Student: The target is the bacterial PTS fructose transporter subunit IIA.

Target sequence: MKIADVLHPAAIADELEAENKSDAIAELTDALMRVEKGLDRDEVIQALQERERLGSTGIGQGVAIPHGKLKHISHMLMSFGRSRRGIDFDSMDHQPAHLFFLLLAPENAAGEHLKTLARICKLMKNAEVRQRLLDATGSEAIFSIICEEENMLP

Starting binder: SRRRRARRDRADRLFDRLLEALEELVDRLERRADGDDDRSRRRIDRAIDQLIQIILRLFARFRQAARRRQ

Co-folded model of the target and the binder:
């Protein structure tokens, strides 16, 4: 499963206004809800915050992958956000987060959930990919970069 | 420098191989869960959740440790 198959361009927030973790999670949820009409906003935020309380999803190198499980969805859901200024996300390397993949999984899709997170990590470990995303102008350019760079993965 | 690039390339290949191995393990665990009762399935799902956390920590620590040594 590819990131480009799950991420819709309309679910991209190309410049997050959020200045903290809670607002970032809310803004990424709102971006997701632009394409996913049947979601309960409070339920989504609660699932993401429940996971976040077990340990930060700021994985370092400017990347965060807030994620959680929902009982009432049938497939993986994803949104993306960028903050050029950076947001304190309590990241594992103690650096601000700039690139955000929000991910929601059905409870019966643990394997698919892991494979999607692994693919995001494969993409994000490349510093040139991260820099291209930071330099992009607008959500369509961001989406194009994600698609292009993912297609180059082995 | 060439040495630094070679070290990064080995670390990237190792990370990729670890992810590939974990994905294969997940495939085997899910095949087992399909034939098991609800208690065994929940245990397998929890194991997969733990593997997710390992991936996230590997991403953070693997790159962080390499940077600090330079």
């Amino acid at each position: 499963m590819k990131i480009a198959d799950v991420l819709h361009p309309a679910a991209i927030a190309d410049e997050l206004e959020a200045e903290n973790k809670s607002d970032a999670i809310a803004e990424l949820t709102d971006a997701l809800m632009r394409v996913e009409k049947g979601l309960d906003r409070d339920e989504v935020i609660q699932a993401l915050q429940e996971r976040e309380r077990l340990g930060s999803t700021g994985i370092g190198q400017g990347v965060a992958i807030p994620h959680g499980k929902l009982k009432h969805i049938s497939h993986m859901l994803m949104s993306f956000g960028r903050s050029r200024r950076g947001i304190d996300f309590d990241s594992m390397d103690h650096q601000p987060a700039h690139l955000f993949f929000l991910l929601l999984a059905p409870e019966n899709a643990a394997g698919e959930h892991l494979k999607t997170l692994a693919r995001i990590c494969k993409l994000m470990k490349n510093a040139e990919v991260r820099q291209r995303l930071l330099d992009a102008t607008g959500s369509e350019a961001i989406f194009s970069i994600i698609c292009e760079e993912e297609n180059m993965l082995p | 420098s060439r040495r630094r690039r070679a070290r990064r390339d080995r670390a990237d290949r190792l990370f990729d191989r670890l992810l590939e191995a974990l994905e294969e393990l997940v495939d085997r665990l899910e095949r087992r869960a399909d034939g098991d009762d609800d208690r065994s399935r929940r245990r397998i799902d929890r194991a997969i959740d733990q593997l997710i956390q390992i991936i996230l920590r590997l991403f953070a620590r693997f790159r962080q440790a390499a940077r600090r040594r330079q």

All structures and binding effects here are computed estimates that only experiments could confirm.

The first round is R63L. On helix 2, binder Arg63 lies against target Gln61 and hydrogen-bonds to the target's Lys125 backbone. Is this an improvement?

Tutor: Yes, a predicted improvement, so Leu63 is kept. It loses the hydrogen bond but still meets Gln61, and binder Ala60 now reaches target Ile59. Removing a positive charge near Lys125 may help.

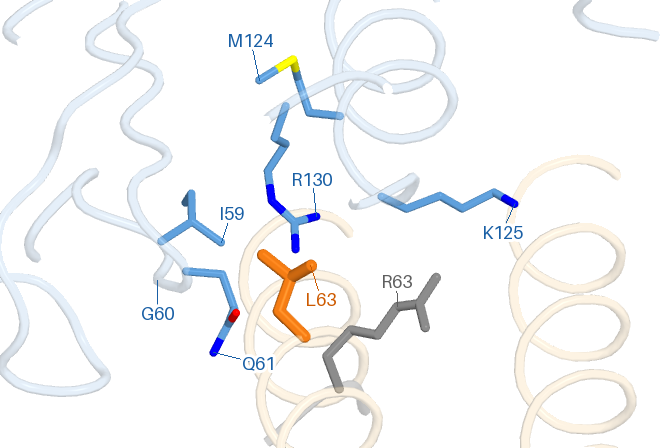
R63L near target Gln61 and Lys125, with the old side chain gray, the new one orange and target residues blue. Each close-up shows one of several predicted models, with close polar atoms joined by dashes; a bond that most other predictions lack is treated as absent in the text.

Student: Binder Phe62 rests on target Lys125. Should I prioritize F62Y?

Tutor: No particular reason to; predicted binding is about unchanged, so Phe62 stays. Tyrosine keeps the contact, and its hydroxyl seems to add little.

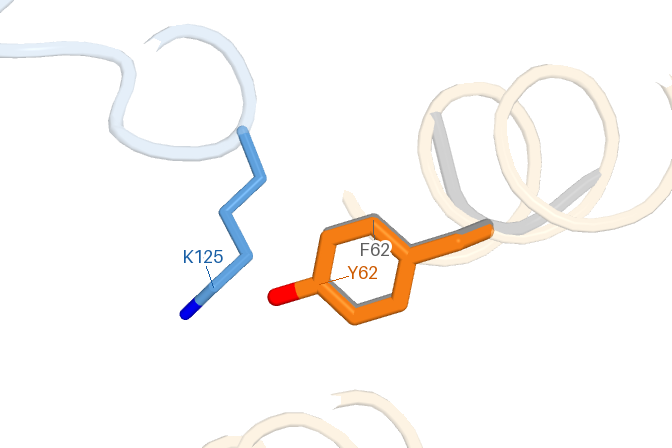
F62Y beside target Lys125.

Student: Binder Gln53 hydrogen-bonds to target Arg51. Is Q53V harmful or helpful?

Tutor: Neither, by prediction, and it is set aside. Valine only grazes Arg51, suggesting that the bond contributes little.

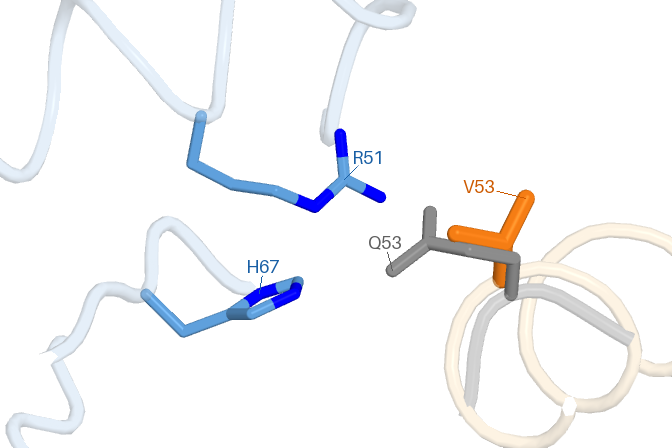
Q53V with target Arg51 and His67.

Student: Binder Asp38, on helix 2, has no lasting target contact. Is binding worse or better with D38G?

Tutor: Neither, as modelled, so Asp38 stays. Glycine makes no steady contact either.

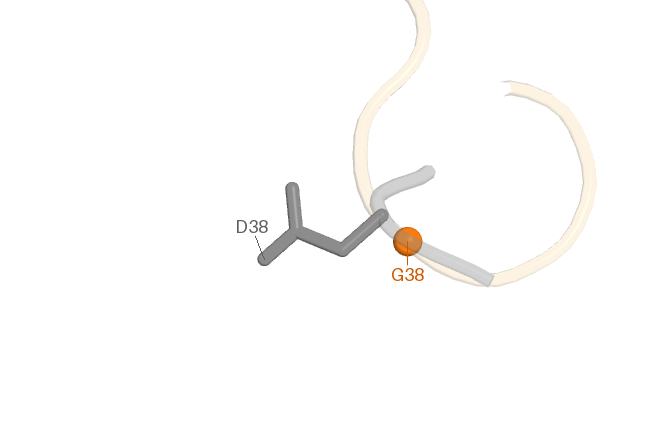
D38G, with no target residue close enough to draw.

Student: Binder Glu30, on helix 1, hydrogen-bonds to the target's Gly111 backbone, while binder Ile48, on helix 2, meets target Ala110 and Leu114. Does E30Y/I48Y give better affinity than the best design so far?

Tutor: No, far poorer predicted affinity. Both tyrosines touch Ala110, and Tyr48 hydrogen-bonds to target His113 and nearby backbone, but Glu30's bond disappears. The rings may be too bulky here, though either could be responsible.

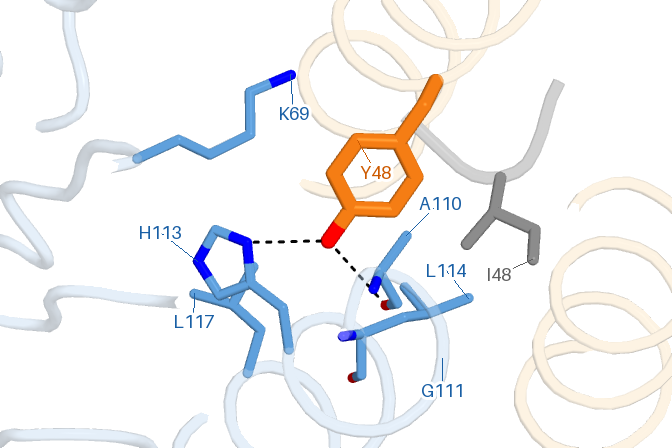
I48Y near target Ala110, His113 and Leu114.

Student: Binder Leu51 sits against target Leu114, and binder Leu56 against target Ile59 and His67. Does L51Q/L56Q improve binding?

Tutor: No, it is a large predicted regression. Gln51 hardly reaches Leu114, and Gln56 leaves Ile59 while hydrogen-bonding to target Arg51. Polar amides probably suit these greasy neighbors poorly, but their separate costs are unknown.

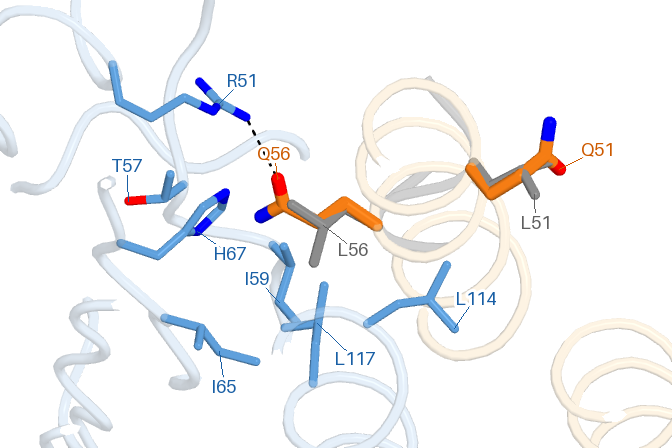
L56Q and L51Q among target Arg51, Ile59, His67 and Leu114.

Student: Binder Asp27 forms a salt bridge with target Lys115, and binder Leu63 touches target Gln61. Should I prioritize D27W/L63T?

Tutor: No, deprioritize it; predicted binding falls sharply. Trp27 finds no steady partner, while Thr63 touches target Gln61 and Lys125. The lost charge pair, the smaller side chain at 63, or both could explain it.

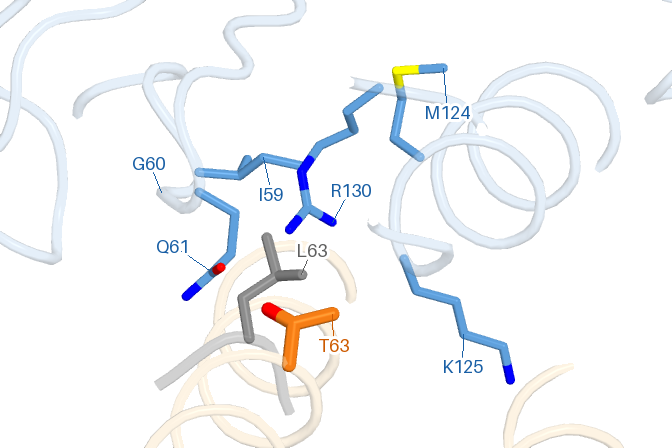
L63T near target Gln61 and Lys125.

Student: On helix 1, binder Leu19 lies against target Ala118 and Lys122, and binder Asp27 pairs with target Lys115. Is L19S/D27N harmful or helpful?

Tutor: Harmful, the predictions suggest. Ser19 just brushes Ala118, Asn27 trades the salt bridge for a hydrogen bond to the target's Gly111 backbone, and the binder shifts. Together they plausibly loosen that helix's hold.

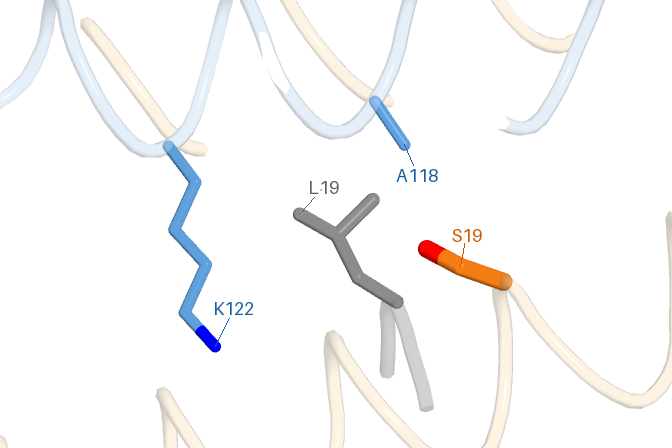
L19S beside target Ala118 and Lys122.

Student: Binder Leu63 contacts target Gln61, while binder Gln64 skims target Met92 and Asp93. Is binding worse or better with L63V/Q64M?

Tutor: Worse, as computed. Val63 meets target Gly60 and Gln61, Met64 scarcely reaches Met92, and binder Ala60 loses target Ile59. Valine may fit less well than leucine and also favors helices less, but its effect isn't isolated.

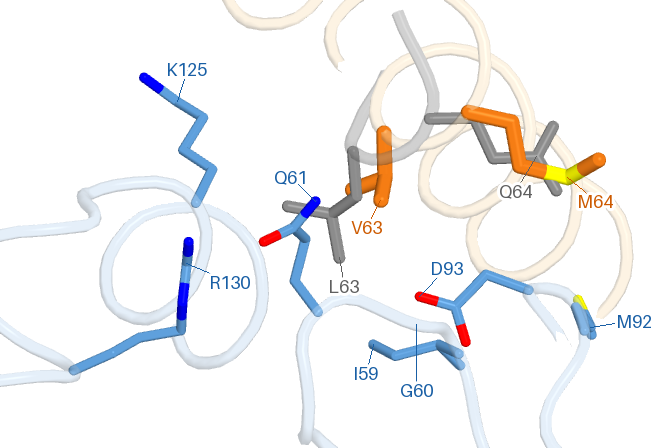
L63V and Q64M near target Gly60, Gln61, Met92 and Asp93.

Student: Binder Phe59 nestles among target Ile59, Cys121, Met124 and Lys125, with binder Phe62 also on Lys125. Does F59Y/F62L raise affinity?

Tutor: No, predicted affinity is much poorer. Tyr59 hydrogen-bonds to the backbone of Cys121 and Lys125 but loses Met124, and Leu62 has no steady contact. Binder Phe15 and Asp16 also leave Lys125. The hydroxyl may disturb a snug nonpolar site, or the ring at 62 may be missed.

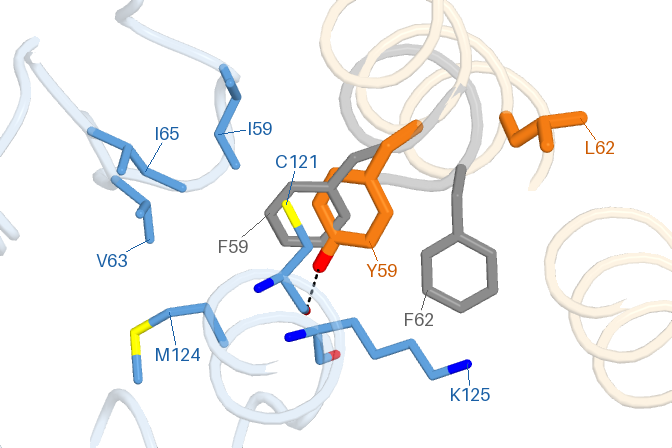
F59Y and F62L with target Ile59, Cys121, Met124 and Lys125.

Student: Is F59D, which changes only that ring between target Ile59 and Met124, an improvement?

Tutor: No, a large predicted regression. No reliable bound arrangement emerges, probably because a short, charged side chain cannot fill this largely hydrophobic site.

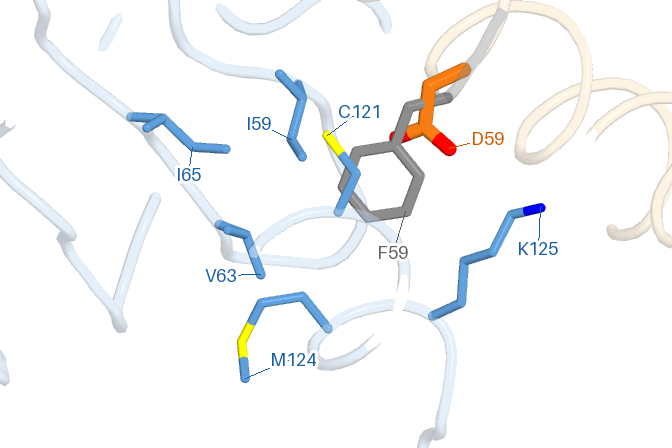
F59D near target Ile59, Cys121 and Met124.

Student: Binder Ile48 touches target Ala110 and Leu114, and binder Phe62 touches target Lys125. Should I prioritize I48Y/F62Q?

Tutor: No; expected binding drops steeply. Tyr48 meets target Ala110 and Gly111 but not Leu114, and Gln62 loses Lys125. Both Tyr48 variants fare badly, as do both lacking a ring at 62, though each carries another mutation.

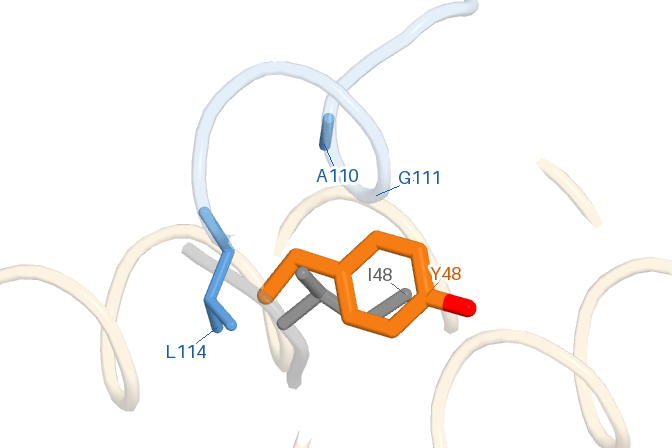
I48Y beside target Ala110, Gly111 and Leu114.

Student: On helix 1, binder Asp16 makes a salt bridge with target Lys125. Is D16L harmful or helpful?

Tutor: Neither, as far as predictions show, so Asp16 stays. Leucine lies along target Lys122 and Lys125, whose hydrocarbon stems may compensate for the lost bridge.

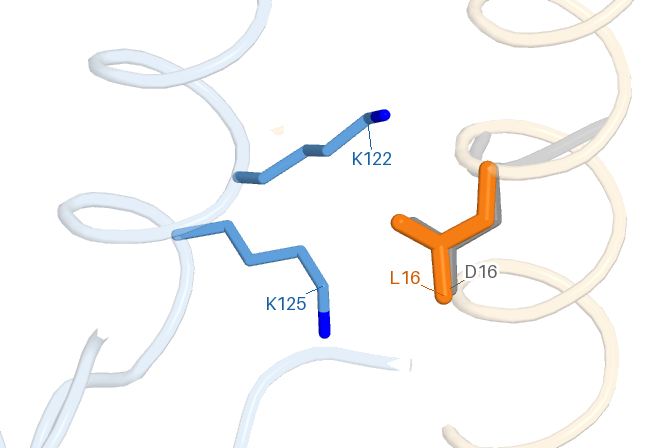
D16L with target Lys122 and Lys125.

Student: Is binding worse or better with F59K, replacing the binder ring that contacts target Ile59, Cys121, Met124 and Lys125?

Tutor: Far worse, by prediction, and the binder cannot be placed with confidence. With aspartate also unfavorable, this site seems to reject either charge.

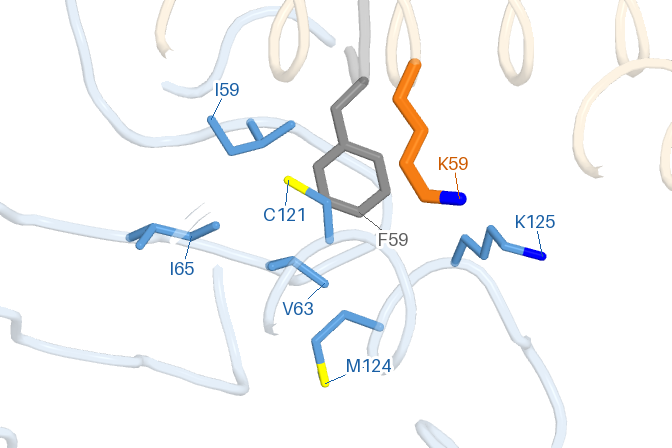
F59K, laid onto the earlier design's pose, near target Ile59, Cys121 and Met124.

Student: Binder Leu51 contacts target Leu114, and binder Leu63 contacts target Gln61. Does L51N/L63S give better affinity?

Tutor: No, far poorer modelled affinity. Asn51 hardly meets Leu114. Ser63 hydrogen-bonds to Gln61, but binder Arg67 loses Gln61 and binder Ala60 loses target Ile59. The new bond likely cannot repay the combined loss of nonpolar surface.

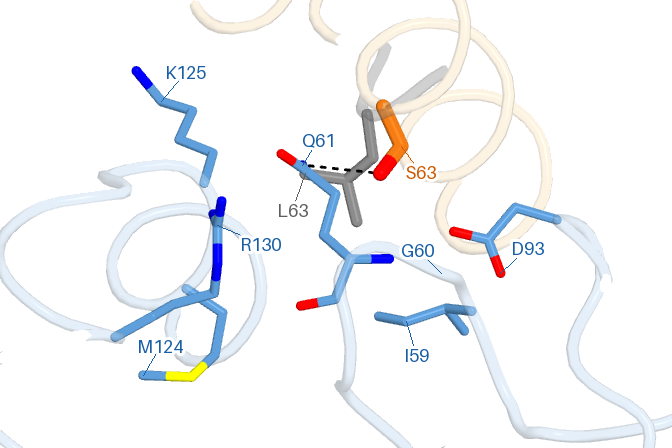
L63S near target Ile59, Gln61 and Lys125.

Student: On helix 2, binder Ile55 touches target Leu114, and binder Arg67 leans on target Gln61. Does I55M/R67H represent an improvement?

Tutor: Yes, a predicted improvement, and both mutations join Leu63 in the best design so far. Met55 spans target Leu114, Leu117 and Ala118, while His67 keeps the Gln61 contact and adds a hydrogen bond to it. Methionine's flexible reach may cover that nonpolar helix face better, but either mutation could supply the gain.

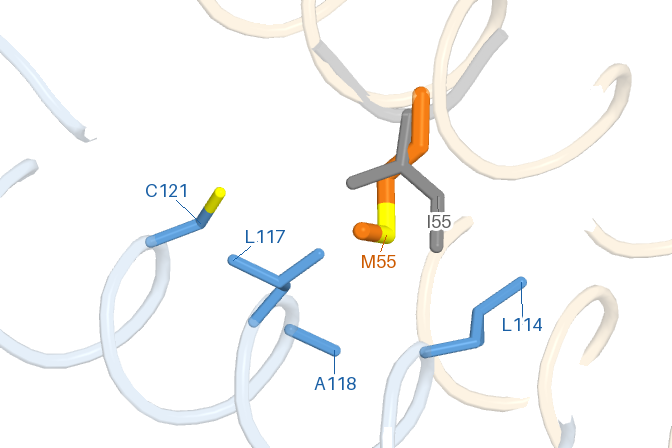
I55M against target Leu114, Leu117 and Ala118.

Student: In that design, binder Gln53 grazes target Arg51 and Leu54, and binder Leu56 rests on target Ile59. Should I prioritize Q53V/L56T?

Tutor: No particular reason to; predicted binding is about the same, and neither is kept. Val53 stays marginal, while Thr56 retains Ile59 and hydrogen-bonds to Arg51. Unlike Gln56, it preserves that nonpolar contact, which may explain the tolerance.

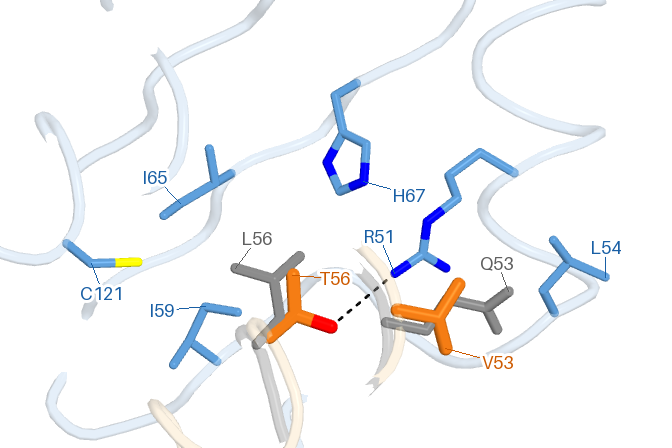
L56T and Q53V near target Arg51, Leu54 and Ile59.

Student: Which design is best overall, and what does this target want?

Tutor: The best carries I55M/R63L/R67H. It has a confidently modelled interface and is predicted to bind far better than the start.

Final binder: SRRRRARRDRADRLFDRLLEALEELVDRLERRADGDDDRSRRRIDRAIDQLIQIMLRLFARFLQAAHRRQ

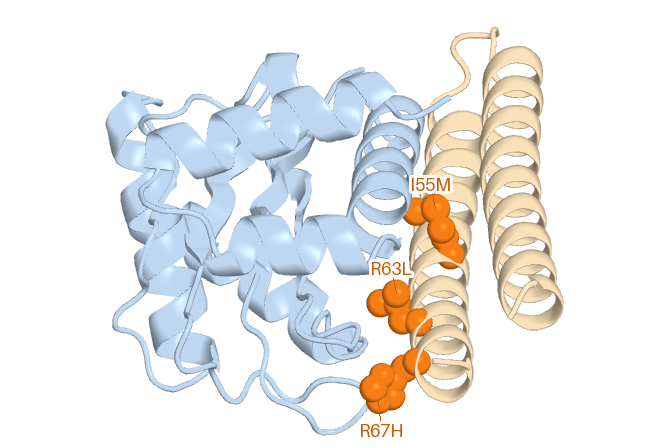
The final complex, with the target pale blue, the binder pale orange and side chains that differ from the start as orange spheres.

Tutor: The predictions favor a nonpolar core. The clearest case is binder Phe59 among target Ile59, Cys121 and Met124, where either charge is very costly. Binder Ile48, Ile52 and Met55 cover the helix face around target Leu114, though Ile52 is never varied. Near target Gln61, the predictions favor binder Leu63, along with His67 when paired with Met55.

Paired mutations suggest, less firmly, keeping binder Leu19 and Leu51, an aromatic ring at 62 against target Lys125, and Asp27 opposite target Lys115. They argue against tyrosine at 48 or 59, smaller side chains at 63, and trading nonpolar contact for hydrogen bonds. Binder positions 16, 38 and 53 tolerate the replacements tried, as does 56 with threonine.